Residue replacements at the interface between a nanobody and a universal stress protein

The target is a universal stress protein (UspA-like) from Natrialbaceae, and the binder is a nanobody of 122 residues.

Target sequence: MSFNTILIGIGPGDRDRMTRLASETIDVAKPTGATIVLLQVFSADEFDDTARKLEFDPSEEDVDADVVARRNMTIHEFIEKFEQAGVDYTIRGEIGKAEEEIVRVAESIDADRVFVGGRNRSPTGKAVFGSVSQAVMLSSPCPVTFVRHELDD
Starting binder sequence: DVQLVESGGGSVQAGGSLRLSCAASGRTLSLITMAWFRQAPGKEREFVVAIGLILGTASYADSVKGRFTISVDNAKDTVYLQMNSLKPEDTAVYYCAANPQYSRYAESYDYWGLGTQVTVSS

Computed backbone of the complex, before any changes:
């Protein structure tokens, strides 16, 4: 099976460093020639706050979630790495619940793989996934790669 | 809904310099990348350079690296290509392109200018 499209799903409030998620995605995209779709999901409040911080008027007809996502500093670490690696990418923004929007976008773009990141351990050391990652793994229309955040490797 | 206008082409002697401009207008907020491609007679269109509009990062074809420099003026929605140490093999029609996706492949680009001729004499 060829890889044509890879989706990276980022939910509201994701603030952990994403170096490993980016590098793992590049390691697949570069040899396959796949396009990376970087999806930022906003809550409605987060969208409004982010648009105002970027000095957009969110009521203007030509300012949508895609435009806000492209200017959002949270994703710039990904963009820098993608451009340095020479991989094809585009940016999507959506407003809604992260797990629902990630699955819906994966279906709409016929994604071949979904990448999500997160922590997979509780304070007691048990293997757990965050609610978004777990829901995406259960509902995704295609294989999901979970990438543990770079904490203590 | 995006229009691209090139300027700055012309004829120079080998070793000379030219500066190309590409002005974008219309719905430019959708754009992630602007690029230059070139096409010599009888050849396929070839990638020269792309610049990501979010971070300003440039990616050059090996054949022009060190000789060409791209820059962007976001206030004017304009990119510039400074071409130094020009060689006869740089002779081509140079096309500005823009896209809502970052890519080095010409077939991925949605918007194109009409091109500007660059001729480098021996």
């Amino acid at each position: 099976m060829s890889f044509n499209t890879i989706l990276i799903g980022i939910g509201p409030g994701d603030r952990d460093r994403m170096t490993r998620l980016a590098s793992e995605t590049i390691d697949v995209a570069k040899p396959t020639g796949a396009t990376i779709v970087l999806l930022q999901v906003f809550s409605a409040d987060e969208f409004d706050d982010t648009a105002r911080k970027l000095e957009f008027d969110p009521s203007e007809e030509d300012v949508d979630a895609d435009v806000v996502a492209r200017r959002n500093m949270t994703i710039h670490e990904f963009i820098e790495k993608f451009e340095q690696a020479g991989v094809d990418y585009t940016i999507r923004g959506e407003i809604g619940k992260a797990e629902e929007e990630i699955v819906r976008v994966a279906e709409s773009i016929d994604a071949d793989r979904v990448f999500v990141g997160g922590r997979n351990r509780s304070p007691t050391g048990k293997a757990v996934f965050g609610s978004v990652s777990q829901a995406v793994m259960l509902s995704s229309p295609c294989p999901v790669t979970f990438v543990r955040h770079e904490l203590d490797d | 809904d995006v229009q691209l206008v090139e300027s700055g082409g012309g004829s120079v002697q080998a070793g000379g310099s030219l500066r190309l401009s590409c002005a974008a207008s219309g719905r430019t907020l959708s754009l992630i990348t602007m690029a230059w491609f070139r096409q010599a007679p009888g050849k396929e269109r070839e990638f020269v350079v792309a610049i990501g509009l979010i971070l300003g990062t440039a990616s050059y074809a090996d054949s022009v690296k060190g000789r060409f420099t791209i820059s962007v003026d976001n206030a004017k929605d304009t990119v510039y290509l400074q071409m130094n140490s020009l060689k006869p093999e740089d002779t081509a029609v140079y096309y500005c392109a823009a896209n809502p996706q970052y890519s080095r492949y010409a077939e991925s680009y949605d918007y194109w200018g009409l091109g500007t001729q660059v001729t480098v004499s021996s």

Residues are numbered sequentially along each chain as shown, so the nanobody numbers do not follow an antibody scheme. Every structure and every binding outcome below is computed; nothing here has been measured.

The site on the target combines helix residues (V67, R70, H76, I79, E80, E83), strand residues (T35, Y89, T90, I91) and loop residues (F56, E61, D62, D64, V87, D88). It therefore offers greasy patches edged with charge, much of it negative. In the starting model, binder CDR1 places L29 and I32 near R70 and the strand. CDR2 sets I54 and L55 against H76 and I79, with T57 hydrogen-bonded to E83. CDR3 runs along Y89, T90 and D88 through P100, Q101, Y102, S103 and Y105.

Each variant is compared with the parent sequence, meaning the best design so far. A replacement is kept only if the variant is predicted to bind better.

1. Problem: Two neighbours in binder CDR3 change together, N99G + Q101T. If both replacements were made, would you call the result a stronger or weaker binder?
Solution: Stronger, by prediction, and the variant becomes the parent sequence. Residue 99 has no steady target contact before or after. Q101 lies against target T90, while T101 makes only light contact with T35, Y89 and T90. Binder S103 now also touches D88. A smaller side chain at 101 may suit the strand, but the two replacements are not separated.

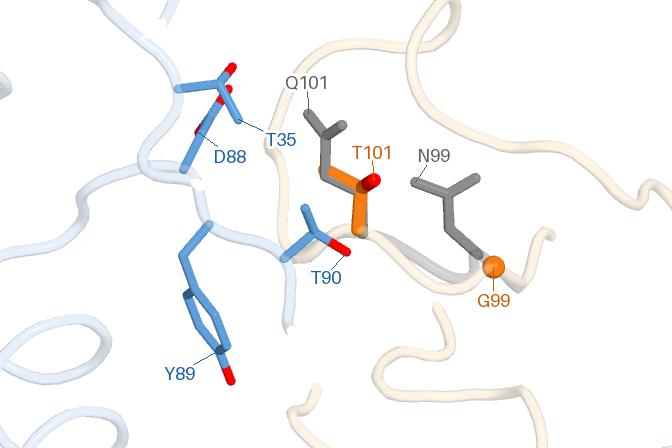
Close-up of N99G and Q101T, with the old side chains in gray, the new ones in orange and target residues T35, D88, Y89 and T90 in blue. In every panel, a dashed line is a polar contact in that particular model; the text follows the consensus of the predictions, so the two can differ.

2. Problem: Next to them in CDR3 is P100. Does P100I improve complementarity at the interface with the target?
Solution: No, predicted binding is about unchanged, and the parent sequence stays. P100 gives a backbone hydrogen bond to target T90. I100 keeps that bond and adds contact with R70. The shared backbone bond probably matters more here than the side chain.

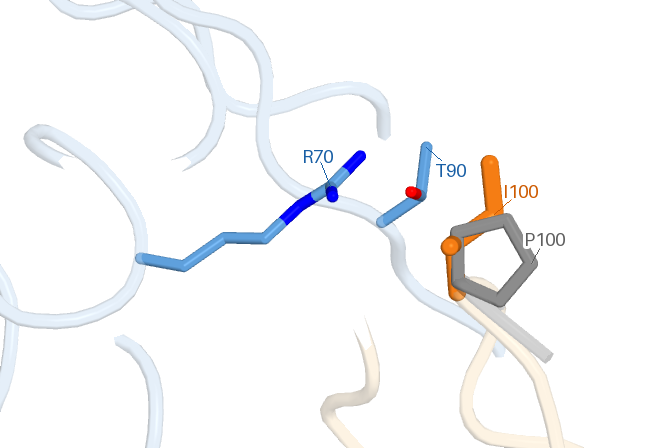
Close-up of P100I beside target residues R70 and T90.

3. Problem: Consider Y102D, in the middle of CDR3. Does it raise, lower, or preserve binding to the target?
Solution: It lowers it, and the predicted loss is large; the parent sequence is kept. Y102 rests against target E83 and Y89, and its backbone bonds to the backbone of Y89. D102 retains the backbone bond and some contact with Y89, but brings a negative charge close to E83, also negative. Repulsion, together with the loss of the aromatic ring, is the likely reason.

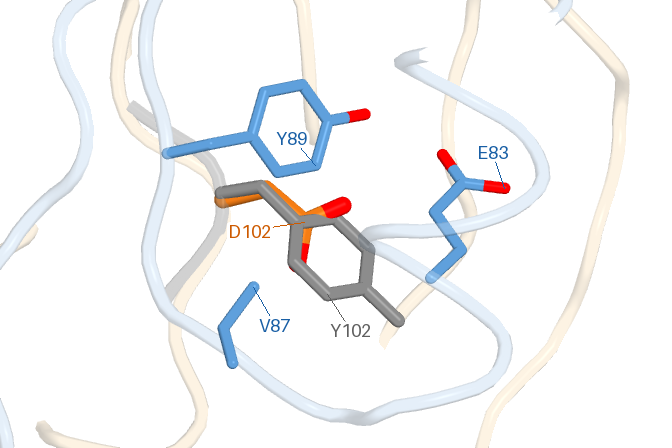
Close-up of Y102D with target residues E83, V87 and Y89.

4. Problem: One replacement in CDR1 is paired with one in CDR2, L29Y + L55S. Does the pair compromise recognition of the target?
Solution: Yes, predicted recognition is badly compromised, and the parent sequence stands. Residue 29 touches target V67 both before and after. L55 covers H76, I79 and E80, whereas S55 only hydrogen-bonds to E83, and binder T57 loses its own bond to E83. Trading a greasy side chain for a small polar one may explain the loss, though the pair is not separated.

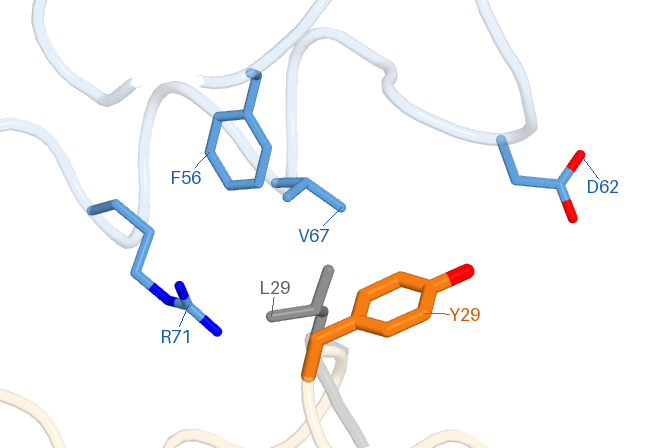
Close-up of L29Y with target residues F56, D62, V67 and R71.

5. Problem: I54 sits in CDR2, beside L55. If I54Y were made, would you call the result a stronger or weaker binder?
Solution: Weaker, and by a wide margin in the prediction; I54 remains in the parent sequence. I54 is in contact with target H76 and I79. Y54 leaves both and settles on R70 and R71, with a hydrogen bond to R71. The new polar contact apparently does not repay the lost greasy one.

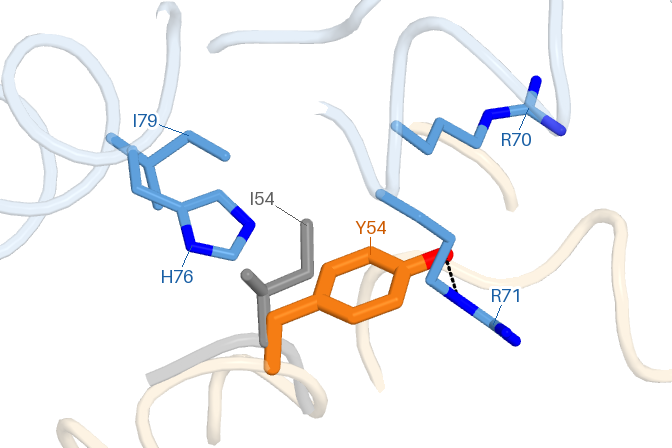
Close-up of I54Y with target residues R70, R71, H76 and I79.

6. Problem: Y105 lies further along CDR3. Does Y105G improve complementarity at the interface with the target?
Solution: Yes, predicted binding improves, and G105 joins the parent sequence. Y105 leans on target D88, and G105 has no steady contact. Binder T57 also loses its contacts with E83, including a hydrogen bond. The contacts alone therefore do not explain the gain; perhaps the bulky ring was a poor fit near D88.

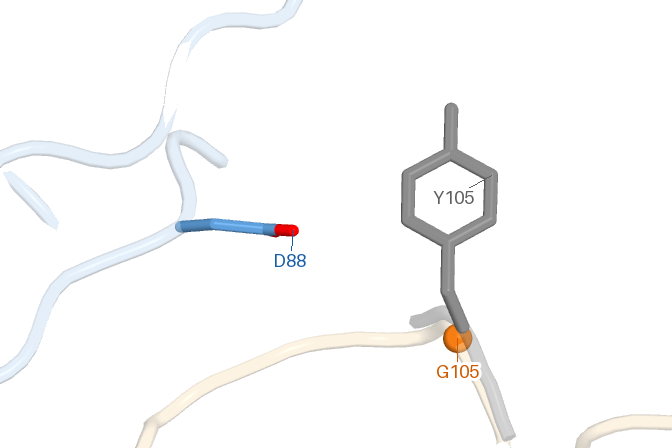
Close-up of Y105G with target residue D88.

7. Problem: Back in CDR2, consider L55H. Does it raise, lower, or preserve binding to the target?
Solution: It is predicted to lower it, so the parent sequence is retained. L55 spans target H76, I79 and E80, but H55 touches only E80. Binder T57 regains hydrogen bonds to E83 through both backbone and side chain, which does not make up the difference. Histidine is more polar than leucine, which probably suits I79 less well.

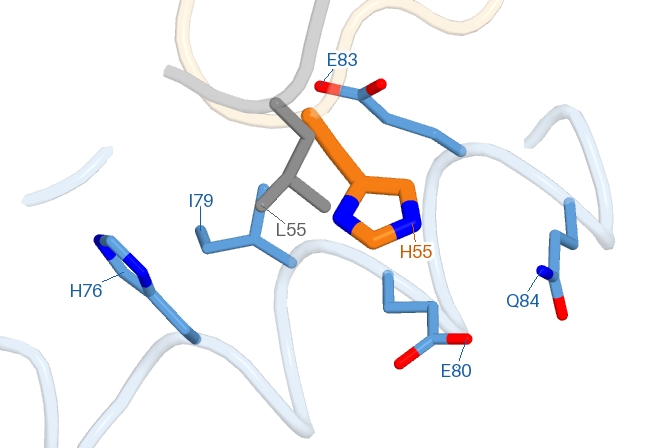
Close-up of L55H with target residues H76, I79, E80, E83 and Q84.

8. Problem: The same position can take an acid, L55D. Does this replacement compromise recognition of the target?
Solution: Yes, severely, according to the prediction, and L55 stays in the parent sequence. L55 has its greasy contacts with target H76, I79 and E80. For D55 the model gives no reliable placement, so its contacts cannot be read. A negative charge near E80 and E83 would be expected to meet repulsion.

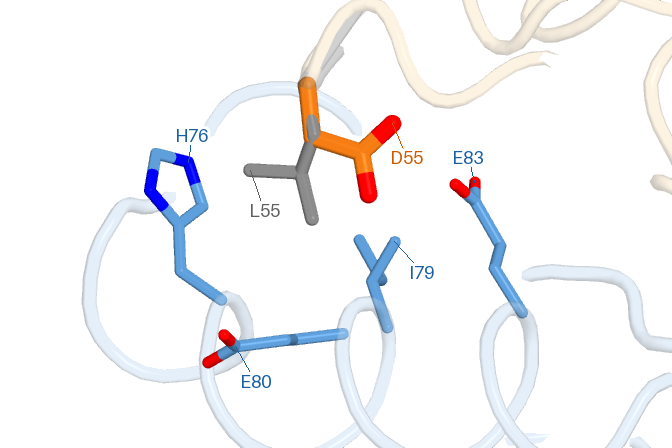
Close-up of L55D, laid onto the earlier design's pose, with target residues H76, I79, E80 and E83.

9. Problem: Two CDR1 residues change at once, R27N + L29M. If both were made, would you call the result a stronger or weaker binder?
Solution: Neither; the prediction is comparable to before, and the parent sequence is unchanged. R27 forms a salt bridge with target D62, and N27 has no steady contact. L29 and M29 both touch F56 and V67, although the backbone hydrogen bond from residue 29 to R71 disappears. Binder T57 bonds to E83 again. The D62 salt bridge may add little, or its loss may be offset elsewhere.

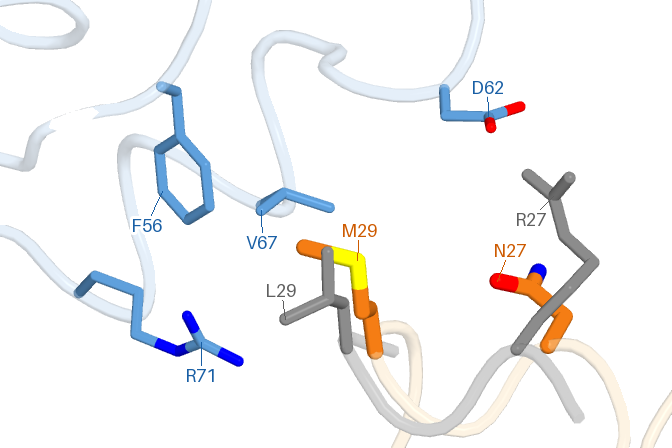
Close-up of R27N and L29M with target residues F56, D62, V67 and R71.

10. Problem: CDR1 and CDR2 are altered together in S30P + L55F. Does the pair improve complementarity at the interface with the target?
Solution: No, predicted binding worsens greatly, and neither replacement is kept. P30 keeps the backbone hydrogen bond to target R70 and adds contact with V67. F55 touches the same H76, I79 and E80 as L55 did, and T57 even gains contacts with E83. The listed contacts do not account for the loss. Phenylalanine's larger size is one possible cause, but proline is not ruled out.

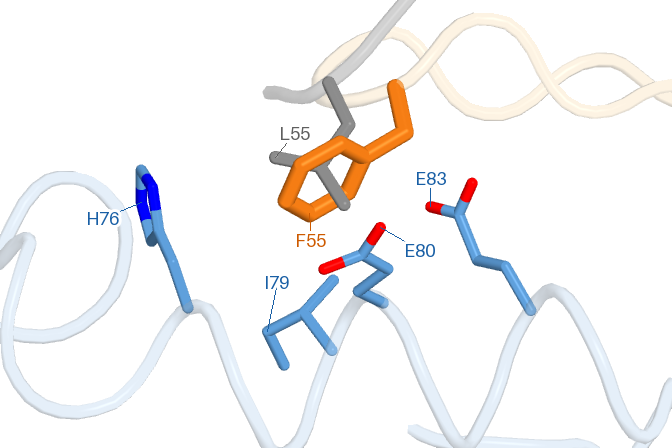
Close-up of L55F with target residues H76, I79, E80 and E83.

11. Problem: Consider S108K, near the end of CDR3. Does it raise, lower, or preserve binding to the target?
Solution: It raises it, by prediction, and K108 enters the parent sequence. S108 has only slight contact with target D88. K108 forms a salt bridge with D88 and a hydrogen bond to T35. Placing a positive charge beside a negative one is the likely source of the gain.

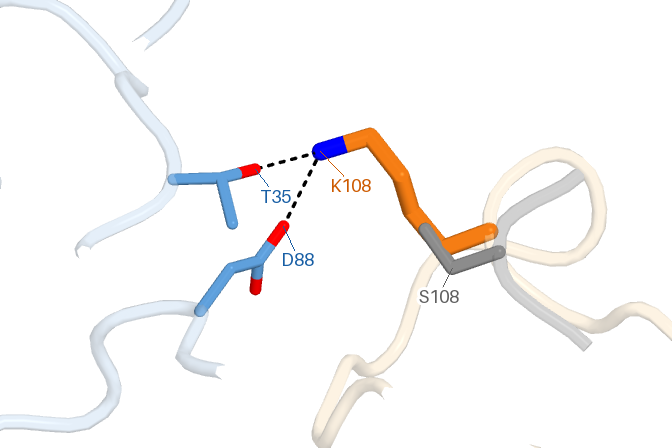
Close-up of S108K with target residues T35 and D88.

12. Problem: CDR1 and CDR2 change together again, S30T + T57M. Does the pair compromise recognition of the target?
Solution: No, predicted recognition is essentially unaffected, and the parent sequence remains. Residue 30 keeps its backbone hydrogen bond to target R70. T57 gives up its bond to E83, and M57 rests on E80 instead. The new contact may offset the lost bond.

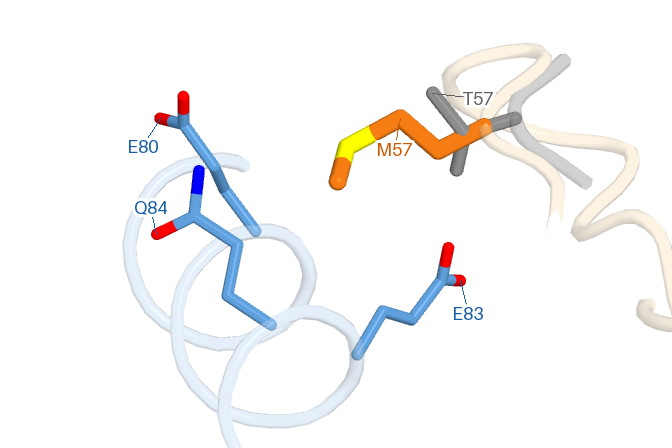
Close-up of T57M with target residues E80, E83 and Q84.

13. Problem: G56 sits between L55 and T57 in CDR2. If G56L were made, would you call the result a stronger or weaker binder?
Solution: Neither; predicted binding is much as before, so the parent sequence carries on. Neither G56 nor L56 has a steady target contact. Elsewhere, binder L29 gains a backbone hydrogen bond to R70 and I54 loses contact with H76. A side chain that does not reach the target would be expected to matter little.

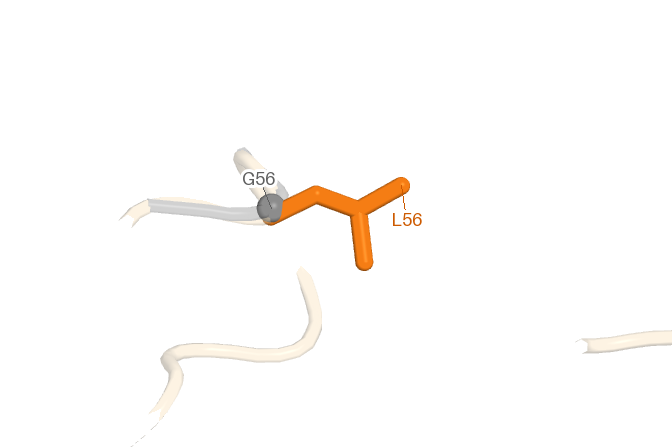
Close-up of G56L, with no target residue close enough to be drawn.

14. Problem: I32 is a greasy CDR1 residue. Does I32V improve complementarity at the interface with the target?
Solution: No, predicted binding is about unchanged, and I32 is retained. Both side chains lie against target R70 and Y89, while binder I54 loses contact with I79. Valine is slightly smaller but equally nonpolar, which probably explains the tolerance.

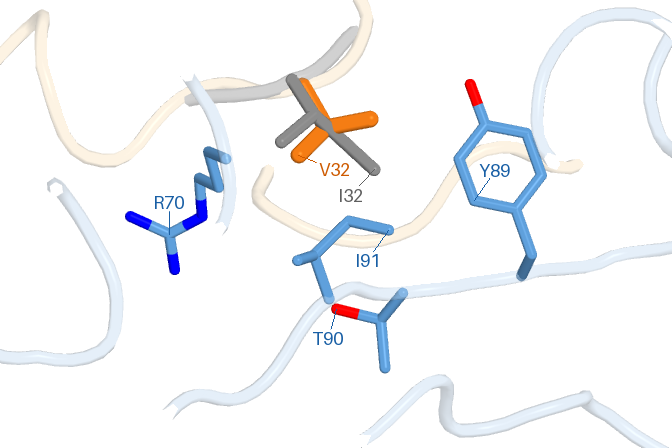
Close-up of I32V with target residues R70, Y89, T90 and I91.

15. Problem: Consider S103T in CDR3. Does it raise, lower, or preserve binding to the target?
Solution: It preserves it, as far as the prediction can tell, and the parent sequence keeps S103. Both residues hydrogen-bond to target D88 and touch it. Serine and threonine both carry a hydroxyl group, so the similar result is unsurprising.

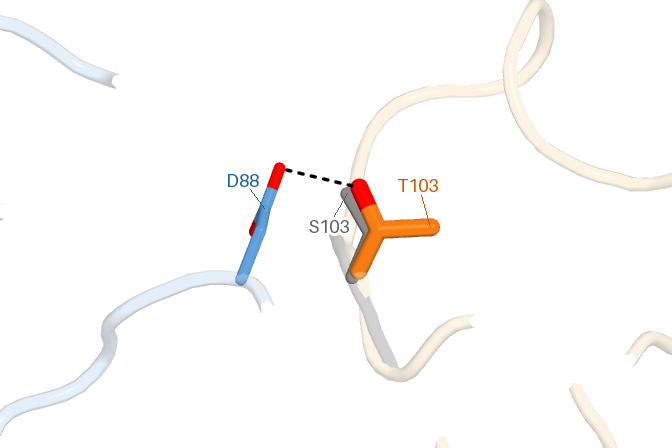
Close-up of S103T with target residue D88.

16. Problem: Two CDR3 positions altered earlier change again, T101L + K108A. Does the pair compromise recognition of the target?
Solution: Yes, predicted recognition is compromised, and T101 and K108 both stay. L101 makes firmer contact with target Y89 and T90 than T101 did. A108 loses both the salt bridge with D88 and the hydrogen bond to T35. New contacts from binder R27 to D62, and from I32 to T90 and I91, do not compensate. Losing the lysine's charge is the likelier cause, but the pair is not separated.

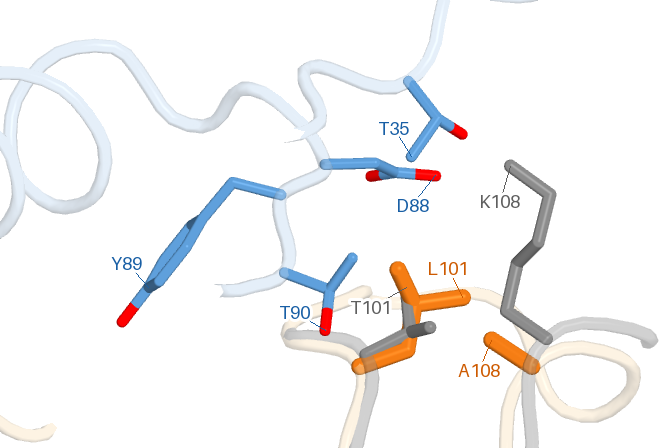
Close-up of T101L and K108A with target residues T35, D88, Y89 and T90.

17. Problem: S30T now stands alone in CDR1. If it were made, would you call the result a stronger or weaker binder?
Solution: Neither; the predicted result is comparable to before, and S30 is kept. Both residues make the same backbone hydrogen bond to target R70. Since the side chain is not what makes that bond, a small change to it would be expected to matter little.

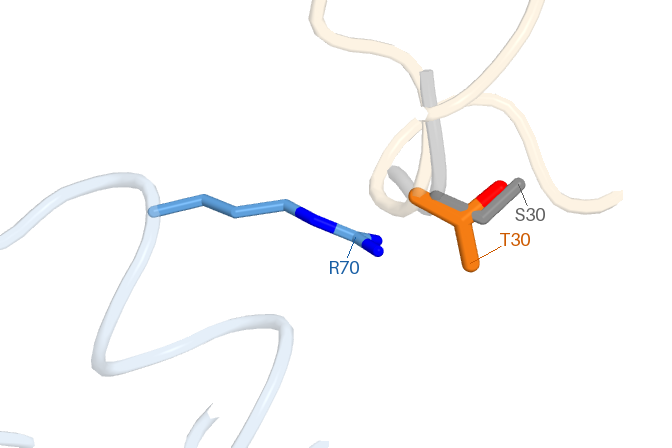
Close-up of S30T with target residue R70.

The best design overall is the parent sequence left after S108K. It carries N99G, Q101T, Y105G and S108K, and is predicted to bind far better than the starting binder.

Final binder sequence: DVQLVESGGGSVQAGGSLRLSCAASGRTLSLITMAWFRQAPGKEREFVVAIGLILGTASYADSVKGRFTISVDNAKDTVYLQMNSLKPEDTAVYYCAAGPTYSRGAEKYDYWGLGTQVTVSS

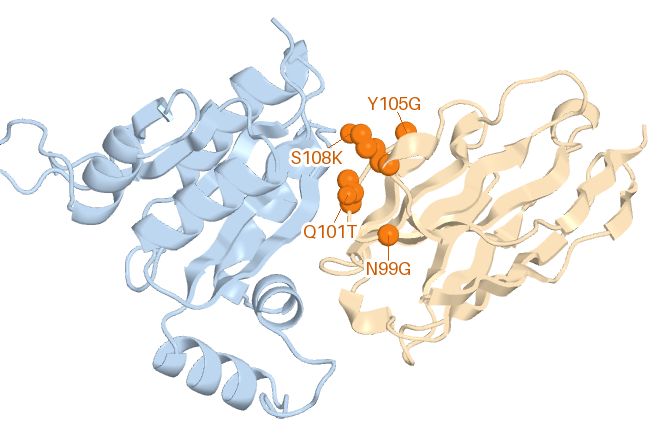
The whole final complex, with the target in pale blue, the binder in pale orange and the side chains that differ from the start as orange spheres.

What this target wants from a binder

The predictions favor a greasy CDR2 tip over target H76 and I79. Position 54 favors isoleucine over tyrosine. Position 55 favors leucine: histidine and aspartate both lower predicted binding, and serine and phenylalanine appear only in weaker pairs, so their own effects are less certain. In CDR1, position 32 accepts isoleucine or valine against R70 and Y89, and position 30 accepts serine or threonine while its backbone bonds to R70.

In CDR3, position 102 favors tyrosine over aspartate beside E83 and Y89. Position 103 works with either small hydroxyl residue at D88. Position 108 favors lysine, which can pair with D88. Position 100 tolerates proline or isoleucine, and position 105 favors glycine over tyrosine, for reasons the contacts leave open. The benefit of G99 and T101 is known only for the pair.

The main thing to avoid is negative charge facing E80 and E83. Polar or bulky replacements in the CDR2 greasy patch also look risky. A new contact is not a gain in itself: several variants acquire hydrogen bonds or extra contacts and are still predicted to bind worse.